The target was a UBC core domain-containing protein from Bradyrhizobium, or possibly one domain of it, with the sequence: MANANETPVPDPARGGEALERDLPLALKGRTLEEAGWCRIDALTLCVPLWSPSADFFLLRLQFHCYPEWPPSAQFVNPITKDYKLGDDDRWLPNIEAPHLRVHPNYNDQKRQLICNSTTLEFYDLRHSVEARHVWDPERHNFNHTLFTITEAMRLYYRGRQG

The starting design was an 84-residue minibinder: DESEEEIEELEEEMELILEEMKEIRKKIRKARKKKDDSDDDEDDPETEERLEELYERMEELQALFMKLFKEWNKLYAEAEEEEQ

Co-folded model of the target and the binder:
Amino acid sequence: MANANETPVPDPARGGEALERDLPLALKGRTLEEAGWCRIDALTLCVPLWSPSADFFLLRLQFHCYPEWPPSAQFVNPITKDYKLGDDDRWLPNIEAPHLRVHPNYNDQKRQLICNSTTLEFYDLRHSVEARHVWDPERHNFNHTLFTITEAMRLYYRGRQG
Amino acid sequence: DESEEEIEELEEEMELILEEMKEIRKKIRKARKKKDDSDDDEDDPETEERLEELYERMEELQALFMKLFKEWNKLYAEAEEEEQ
Repeated sequence: MANANETPVPDPARGGEALERDLPLALKGRTLEEAGWCRIDALTLCVPLWSPSADFFLLRLQFHCYPEWPPSAQFVNPITKDYKLGDDDRWLPNIEAPHLRVHPNYNDQKRQLICNSTTLEFYDLRHSVEARHVWDPERHNFNHTLFTITEAMRLYYRGRQG
Repeated sequence: DESEEEIEELEEEMELILEEMKEIRKKIRKARKKKDDSDDDEDDPETEERLEELYERMEELQALFMKLFKEWNKLYAEAEEEEQ
């Protein structure tokens, strides 16, 4: 368990292995095709999400530091599967949840932050001791990240940011 | 090359579906506002029927979009596997 000053550390071999282990749990008996999920590479997964008002978003998960740290989670342009600050704001949801906000450019670092303790960026960009204590690789996997984001979207979605 | 053309055609179709969905959302918002402004406990049957039609169309478009998105992802993955 890392302290507040520790930076997430990549371990791609373990990240890929953990994704293979955890993916069936997140799919809940579906294939990737049935769920509409796209496996970009061994460490990258794109997950479609629909808002309650039927706005489409694509969530990109990256597993380079997983499972010791949460997956990287970013909303992306579904065509490019990437996010360009200023150009792709229509592909970011405005979610006004007490426990989750989407910052396109957190503290002018030119980094998108989905501000919740189940995302890598929460630790990589904020370095909070209390935040570190909520992610537990023995108890949590990326399905917790997905559940947290999808519930926040369902309950607190307020439209596109751009 | 023919893979690239299919990918581009799917991208164009997906974008058109998103635009139609955007227009339908505007119509749903307008119809809901009319319903909320009614003095009756019940809206007129014509407004309720219109809302049902708009929601059904939205569901059809979501399903069509996902079908195209899955096809697009499959073609894109095949192109990546064949890269030299």

The site was centred on target strands bearing Trp50, Phe56 and Leu58, together with Ile79 and Lys81 in a loop and Trp91 in a helix. This largely hydrophobic surface, bordered by charged residues such as Asp55, met both helices of the binder. All structures and binding effects described here were computed from models of the interface, and none was measured.

## Mutant 1: L18V

The L18V swap lowered predicted affinity sharply and was discarded. Leu18, in the binder's first helix, had rested against target Trp91, whereas the valine mutant could not be placed reliably on the target. Valine is shorter and less suited to helices, so it may have failed to reach the tryptophan.

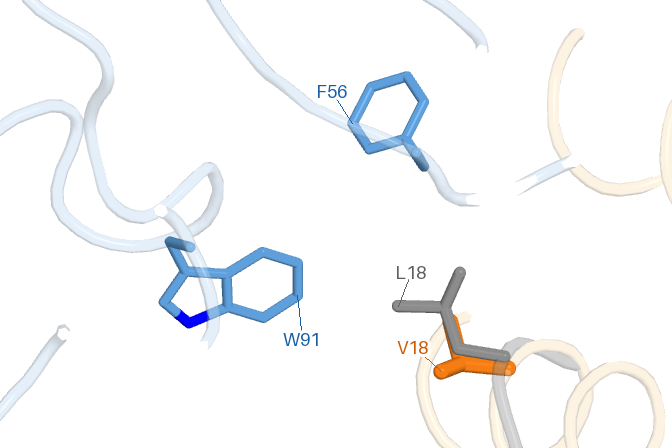
L18V on the earlier design's pose near target Phe56 and Trp91, with the old side chain gray, the new one orange and target residues blue. Throughout, dashed lines are the polar contacts of just the one model drawn; the text goes by what most predictions agree on, which may be fewer bonds.

## Mutant 2: W72Y

With W72Y, the modelled interface improved greatly, making this the best design so far. Trp72, in the second helix, had lain against target Ile79 and Lys81, while tyrosine only grazed Ile79. The binder shifted, bringing its Met14 and Glu15 onto Ile79 and its Leu18 onto target Phe56. It gave up the Glu15 salt bridge to target Arg90, along with the contacts of Glu11 with Ile79 and Met21 with target Trp50. The smaller ring probably allowed a better overall seating.

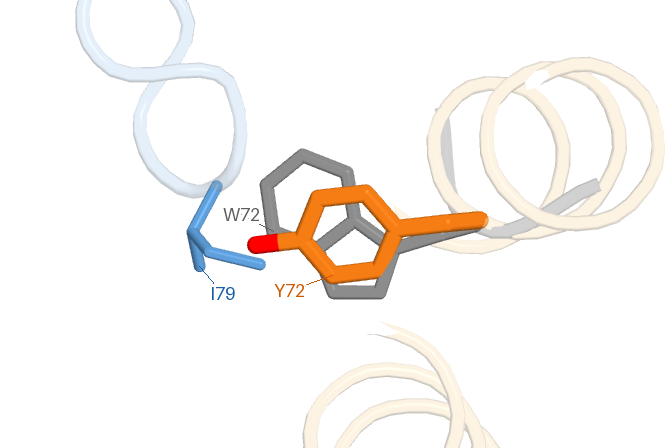
W72Y beside target Ile79, with the old binder laid onto the new pose.

## Mutant 3: E49A

Predicted affinity was essentially unchanged by E49A. Neither glutamate nor alanine at this second-helix position kept in contact with the target, and the swap was not retained.

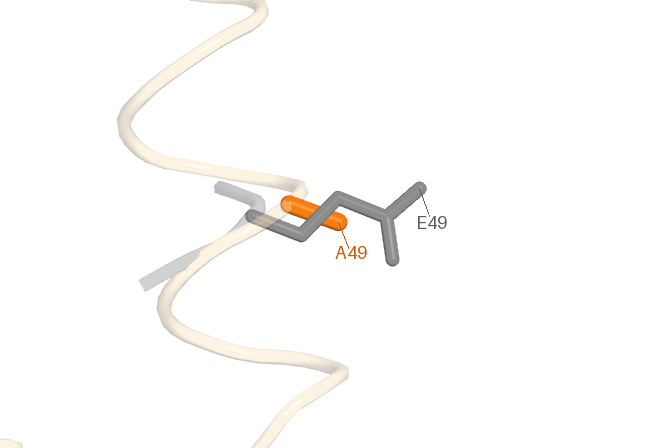
E49A, with no target residue close enough to be drawn.

## Mutant 4: L18E

The L18E swap was expected to reduce affinity severely and was rejected. In the best design so far, Leu18 nestled among target Phe56, Pro78, Ile79 and Trp91, but glutamate left the binding pose uncertain. Burying a carboxylate among nonpolar groups is costly. Together with the valine result, this suggested that the pocket needed both hydrophobicity and sufficient reach.

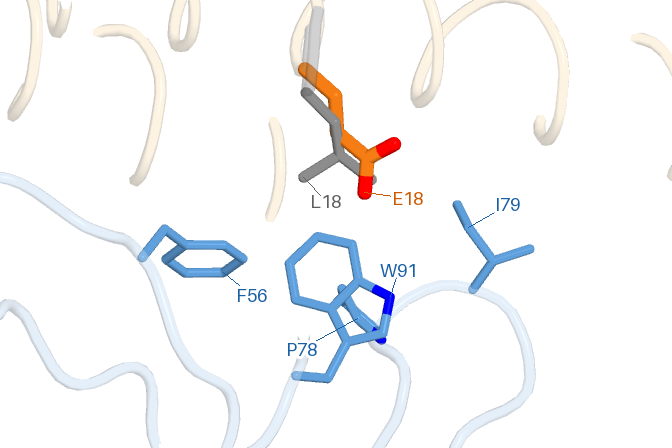
L18E on the earlier design's pose, among target Phe56, Pro78, Ile79 and Trp91.

## Mutant 5: K70Q

After K70Q, the modelled interface was about as good as before, so lysine stayed. Lys70, in the second helix, had formed a salt bridge with target Glu33 and touched Cys38; glutamine instead hydrogen-bonded to the Glu33 backbone. The pose shifted, restoring the bridge from binder Glu15 to target Arg90 but drawing Met14 and Glu15 off target Ile79. These and other exchanges apparently balanced out.

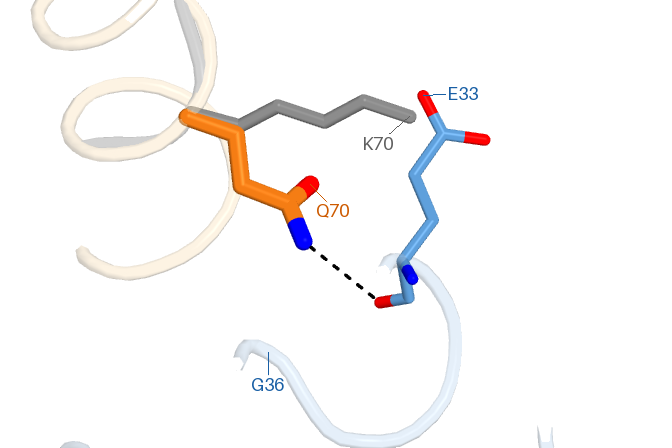
K70Q near target Glu33 and Gly36, with the old binder laid onto the new pose.

## Mutant 6: M58R

Predicted affinity was higher with M58R, which was carried forward. Like methionine, arginine at this second-helix position leaned on target Trp50. Binder Met21 also regained that ring, and binder Gln62 hydrogen-bonded to Trp50 while leaving target Phe56. Arginine can interact favorably with an aromatic face, although the benefit may equally have come from its rearranged neighbors.

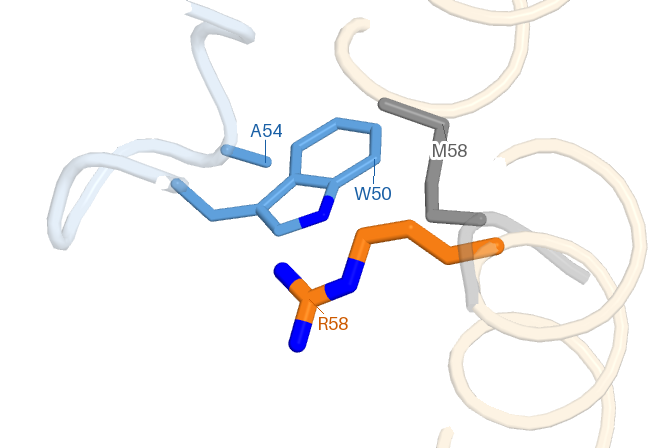
M58R beside target Trp50 and Ala54.

## Mutant 7: Y76F

The Y76F swap left predicted affinity level and was not kept. Tyr76, late in the second helix, had no persistent partner, whereas phenylalanine reached target Thr80 and Lys81. This added peripheral contact brought no evident benefit.

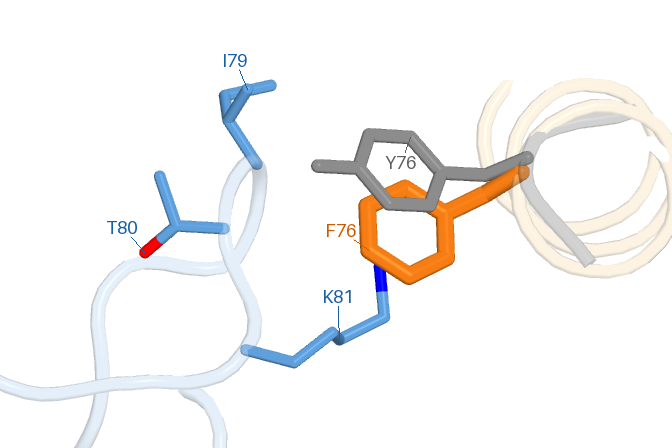
Y76F near target Ile79, Thr80 and Lys81, with the old binder laid onto the new pose.

## Mutant 8: R25S

The R25S swap was expected to enhance affinity, and the mutant became the best design so far. Arg25, in the first helix, had hydrogen-bonded to the backbone of target Ser53, touched Ala54 and formed a salt bridge with Asp55. Serine sat against Ala54 and bonded to its backbone. Binder Arg29, one turn along, took over the Ser53 and Asp55 interactions, while binder Phe65 lost contact with target Phe56. The small residue plausibly made room for a better-placed arginine.

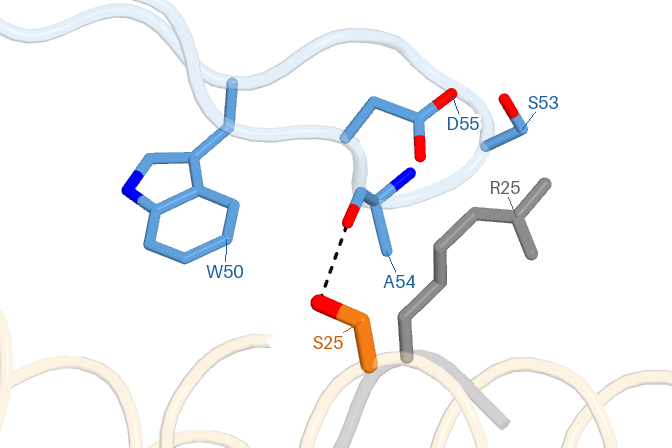
R25S near target Trp50, Ser53, Ala54 and Asp55.

## Mutant 9: N73M

The modelled interface deteriorated with N73M, so asparagine remained. Both side chains lay against target Ile40 and Lys81 from the second helix, but only asparagine hydrogen-bonded to Lys81. Losing that bond was the likely cost, and renewed contact between binder Phe65 and target Phe56 did not compensate.

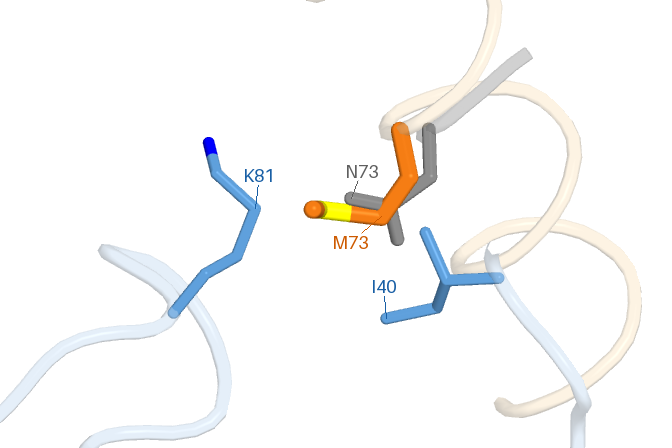
N73M beside target Ile40 and Lys81.

## Mutant 10: E42G

The E42G swap made no appreciable difference to predicted affinity and was set aside. This position lay in the loop joining the binder's helices, where neither residue engaged the target steadily.

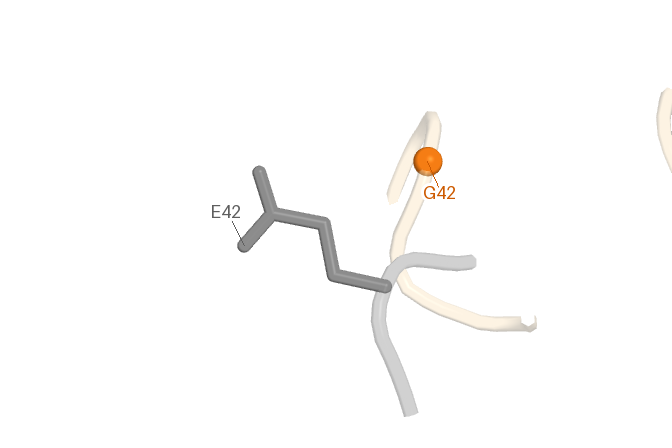
E42G, with no target residue within drawing range.

## Mutant 11: E83N

With E83N, predicted affinity stayed much the same, and glutamate was kept. Neither residue made lasting target contact from the end of the second helix. Binder Lys70 regained its salt bridge to target Glu33, again suggesting that this pairing contributed little.

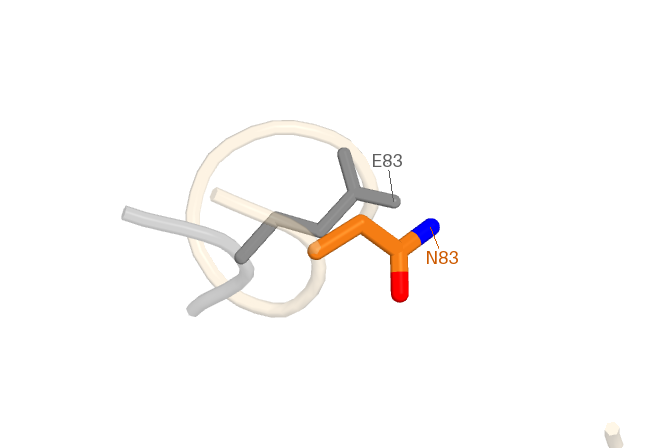
E83N, shown without target residues because none was near enough.

## Mutant 12: Y72F

The modelled interface held steady with Y72F, which was not adopted. Phenylalanine brushed target Ile79 as lightly as tyrosine had. The hydroxyl therefore seemed dispensable, supporting the idea that the earlier gain came from removing tryptophan's bulk.

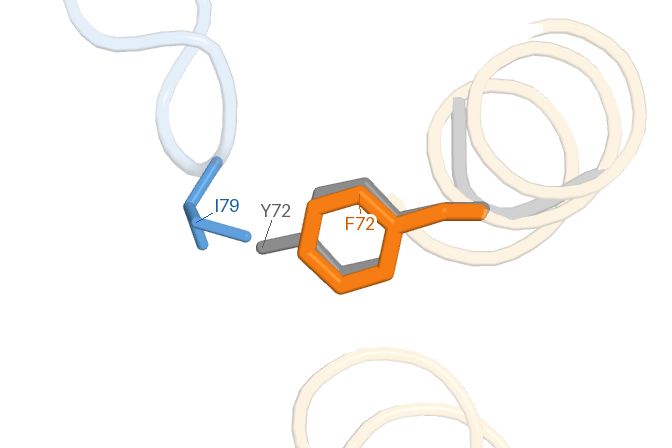
Y72F beside target Ile79.

## Mutant 13: R29W

Predicted affinity was lower with R29W, and the swap was dropped. Tryptophan merely rested on target Ser53, forfeiting arginine's hydrogen bond to that residue's backbone and its salt bridge to target Asp55. Binder Phe65 returned to target Phe56, but the lost polar interactions evidently mattered more.

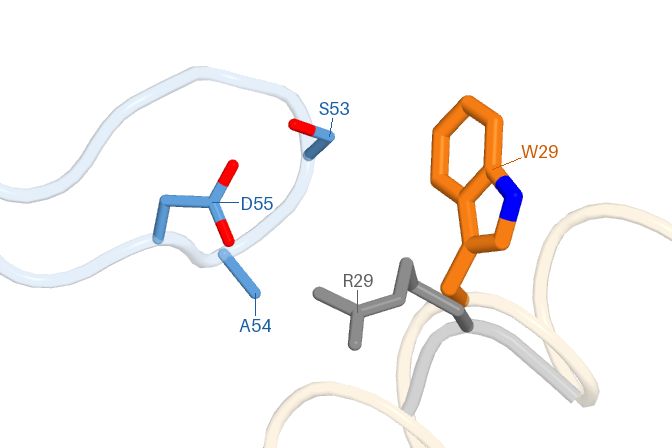
R29W near target Ser53, Ala54 and Asp55.

## Mutant 14: M21I

The M21I swap was expected to have little effect on affinity, so methionine stayed. Met21, in the first helix, had touched target Trp50 and Phe56; isoleucine touched Trp50 and Ala54. As the binder shifted, its Leu18 exchanged target Pro78 for Trp50, its Met14 and Glu15 left target Ile79, and Glu15 paired with target Arg90. Either hydrophobic side chain seemed able to support a comparable fit.

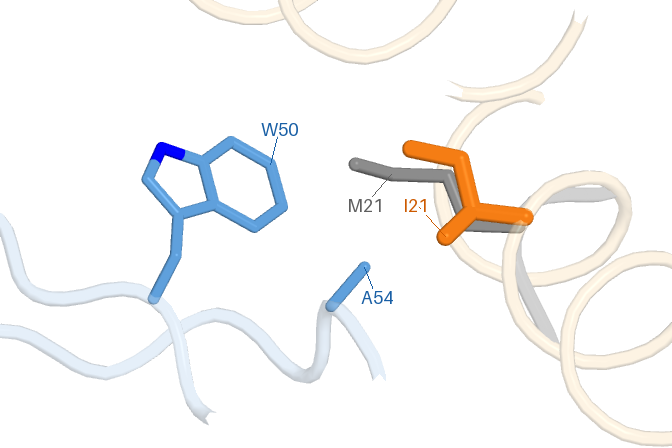
M21I near target Trp50 and Ala54, with the old binder laid onto the new pose.

## Mutant 15: E23K

The E23K swap barely altered predicted affinity and was not carried forward. Although it reversed a charge in the first helix, neither side chain had a stable partner on the target.

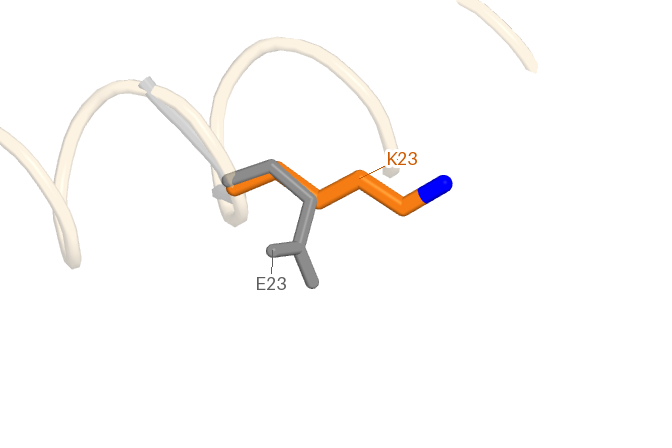
E23K, with no target residue sufficiently close to show.

## Mutant 16: E15L

With E15L, the modelled interface neither improved nor deteriorated appreciably, and Glu15 was retained. Both residues lay against target Ile79 from the first helix. Glutamate's methylene groups may already have supplied the nonpolar contact available there.

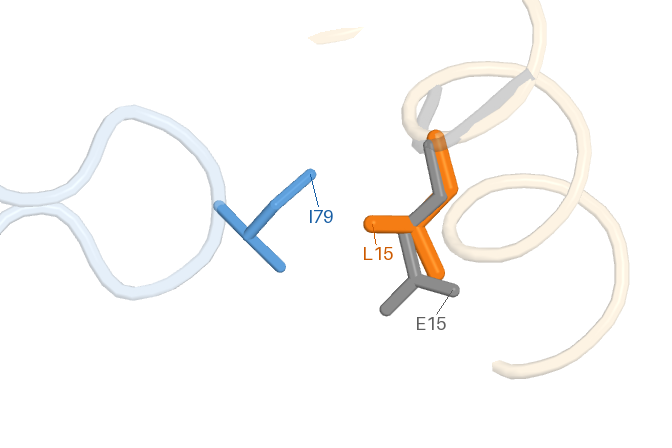
E15L beside target Ile79.

## The final design and the target's preferences

The best design overall combined W72Y, M58R and R25S, and its predicted affinity was far higher than that of the starting design: DESEEEIEELEEEMELILEEMKEISKKIRKARKKKDDSDDDEDDPETEERLEELYERREELQALFMKLFKEYNKLYAEAEEEEQ

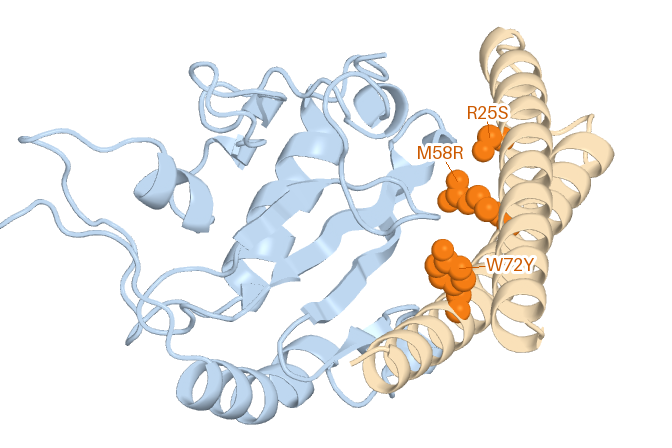
The whole final complex, with the target pale blue, the binder pale orange and side chains that differ from the start as orange spheres.

The predictions favored a hydrophobic center anchored by binder Leu18 among target Phe56, Pro78, Ile79 and Trp91. Methionine or isoleucine at binder position 21 and arginine at 58 suited target Trp50, while position 72 preferred tyrosine or phenylalanine. Binder Phe65, Met66 and Phe69 extended the nonpolar surface in the model, although their contributions were not tested.

At the margins, the predictions favored specific polar partners: a small serine at binder position 25 against target Ala54, Arg29 reaching target Ser53 and Asp55, and Asn73 hydrogen-bonded to target Lys81. Swaps at binder positions 15, 70 and 76, or away from the interface, offered little. The changes to avoid, on this computed evidence, were shortening or charging Leu18, placing bulky tryptophan at 72, and trading the polar interactions of Arg29 or Asn73 for hydrophobic contact alone.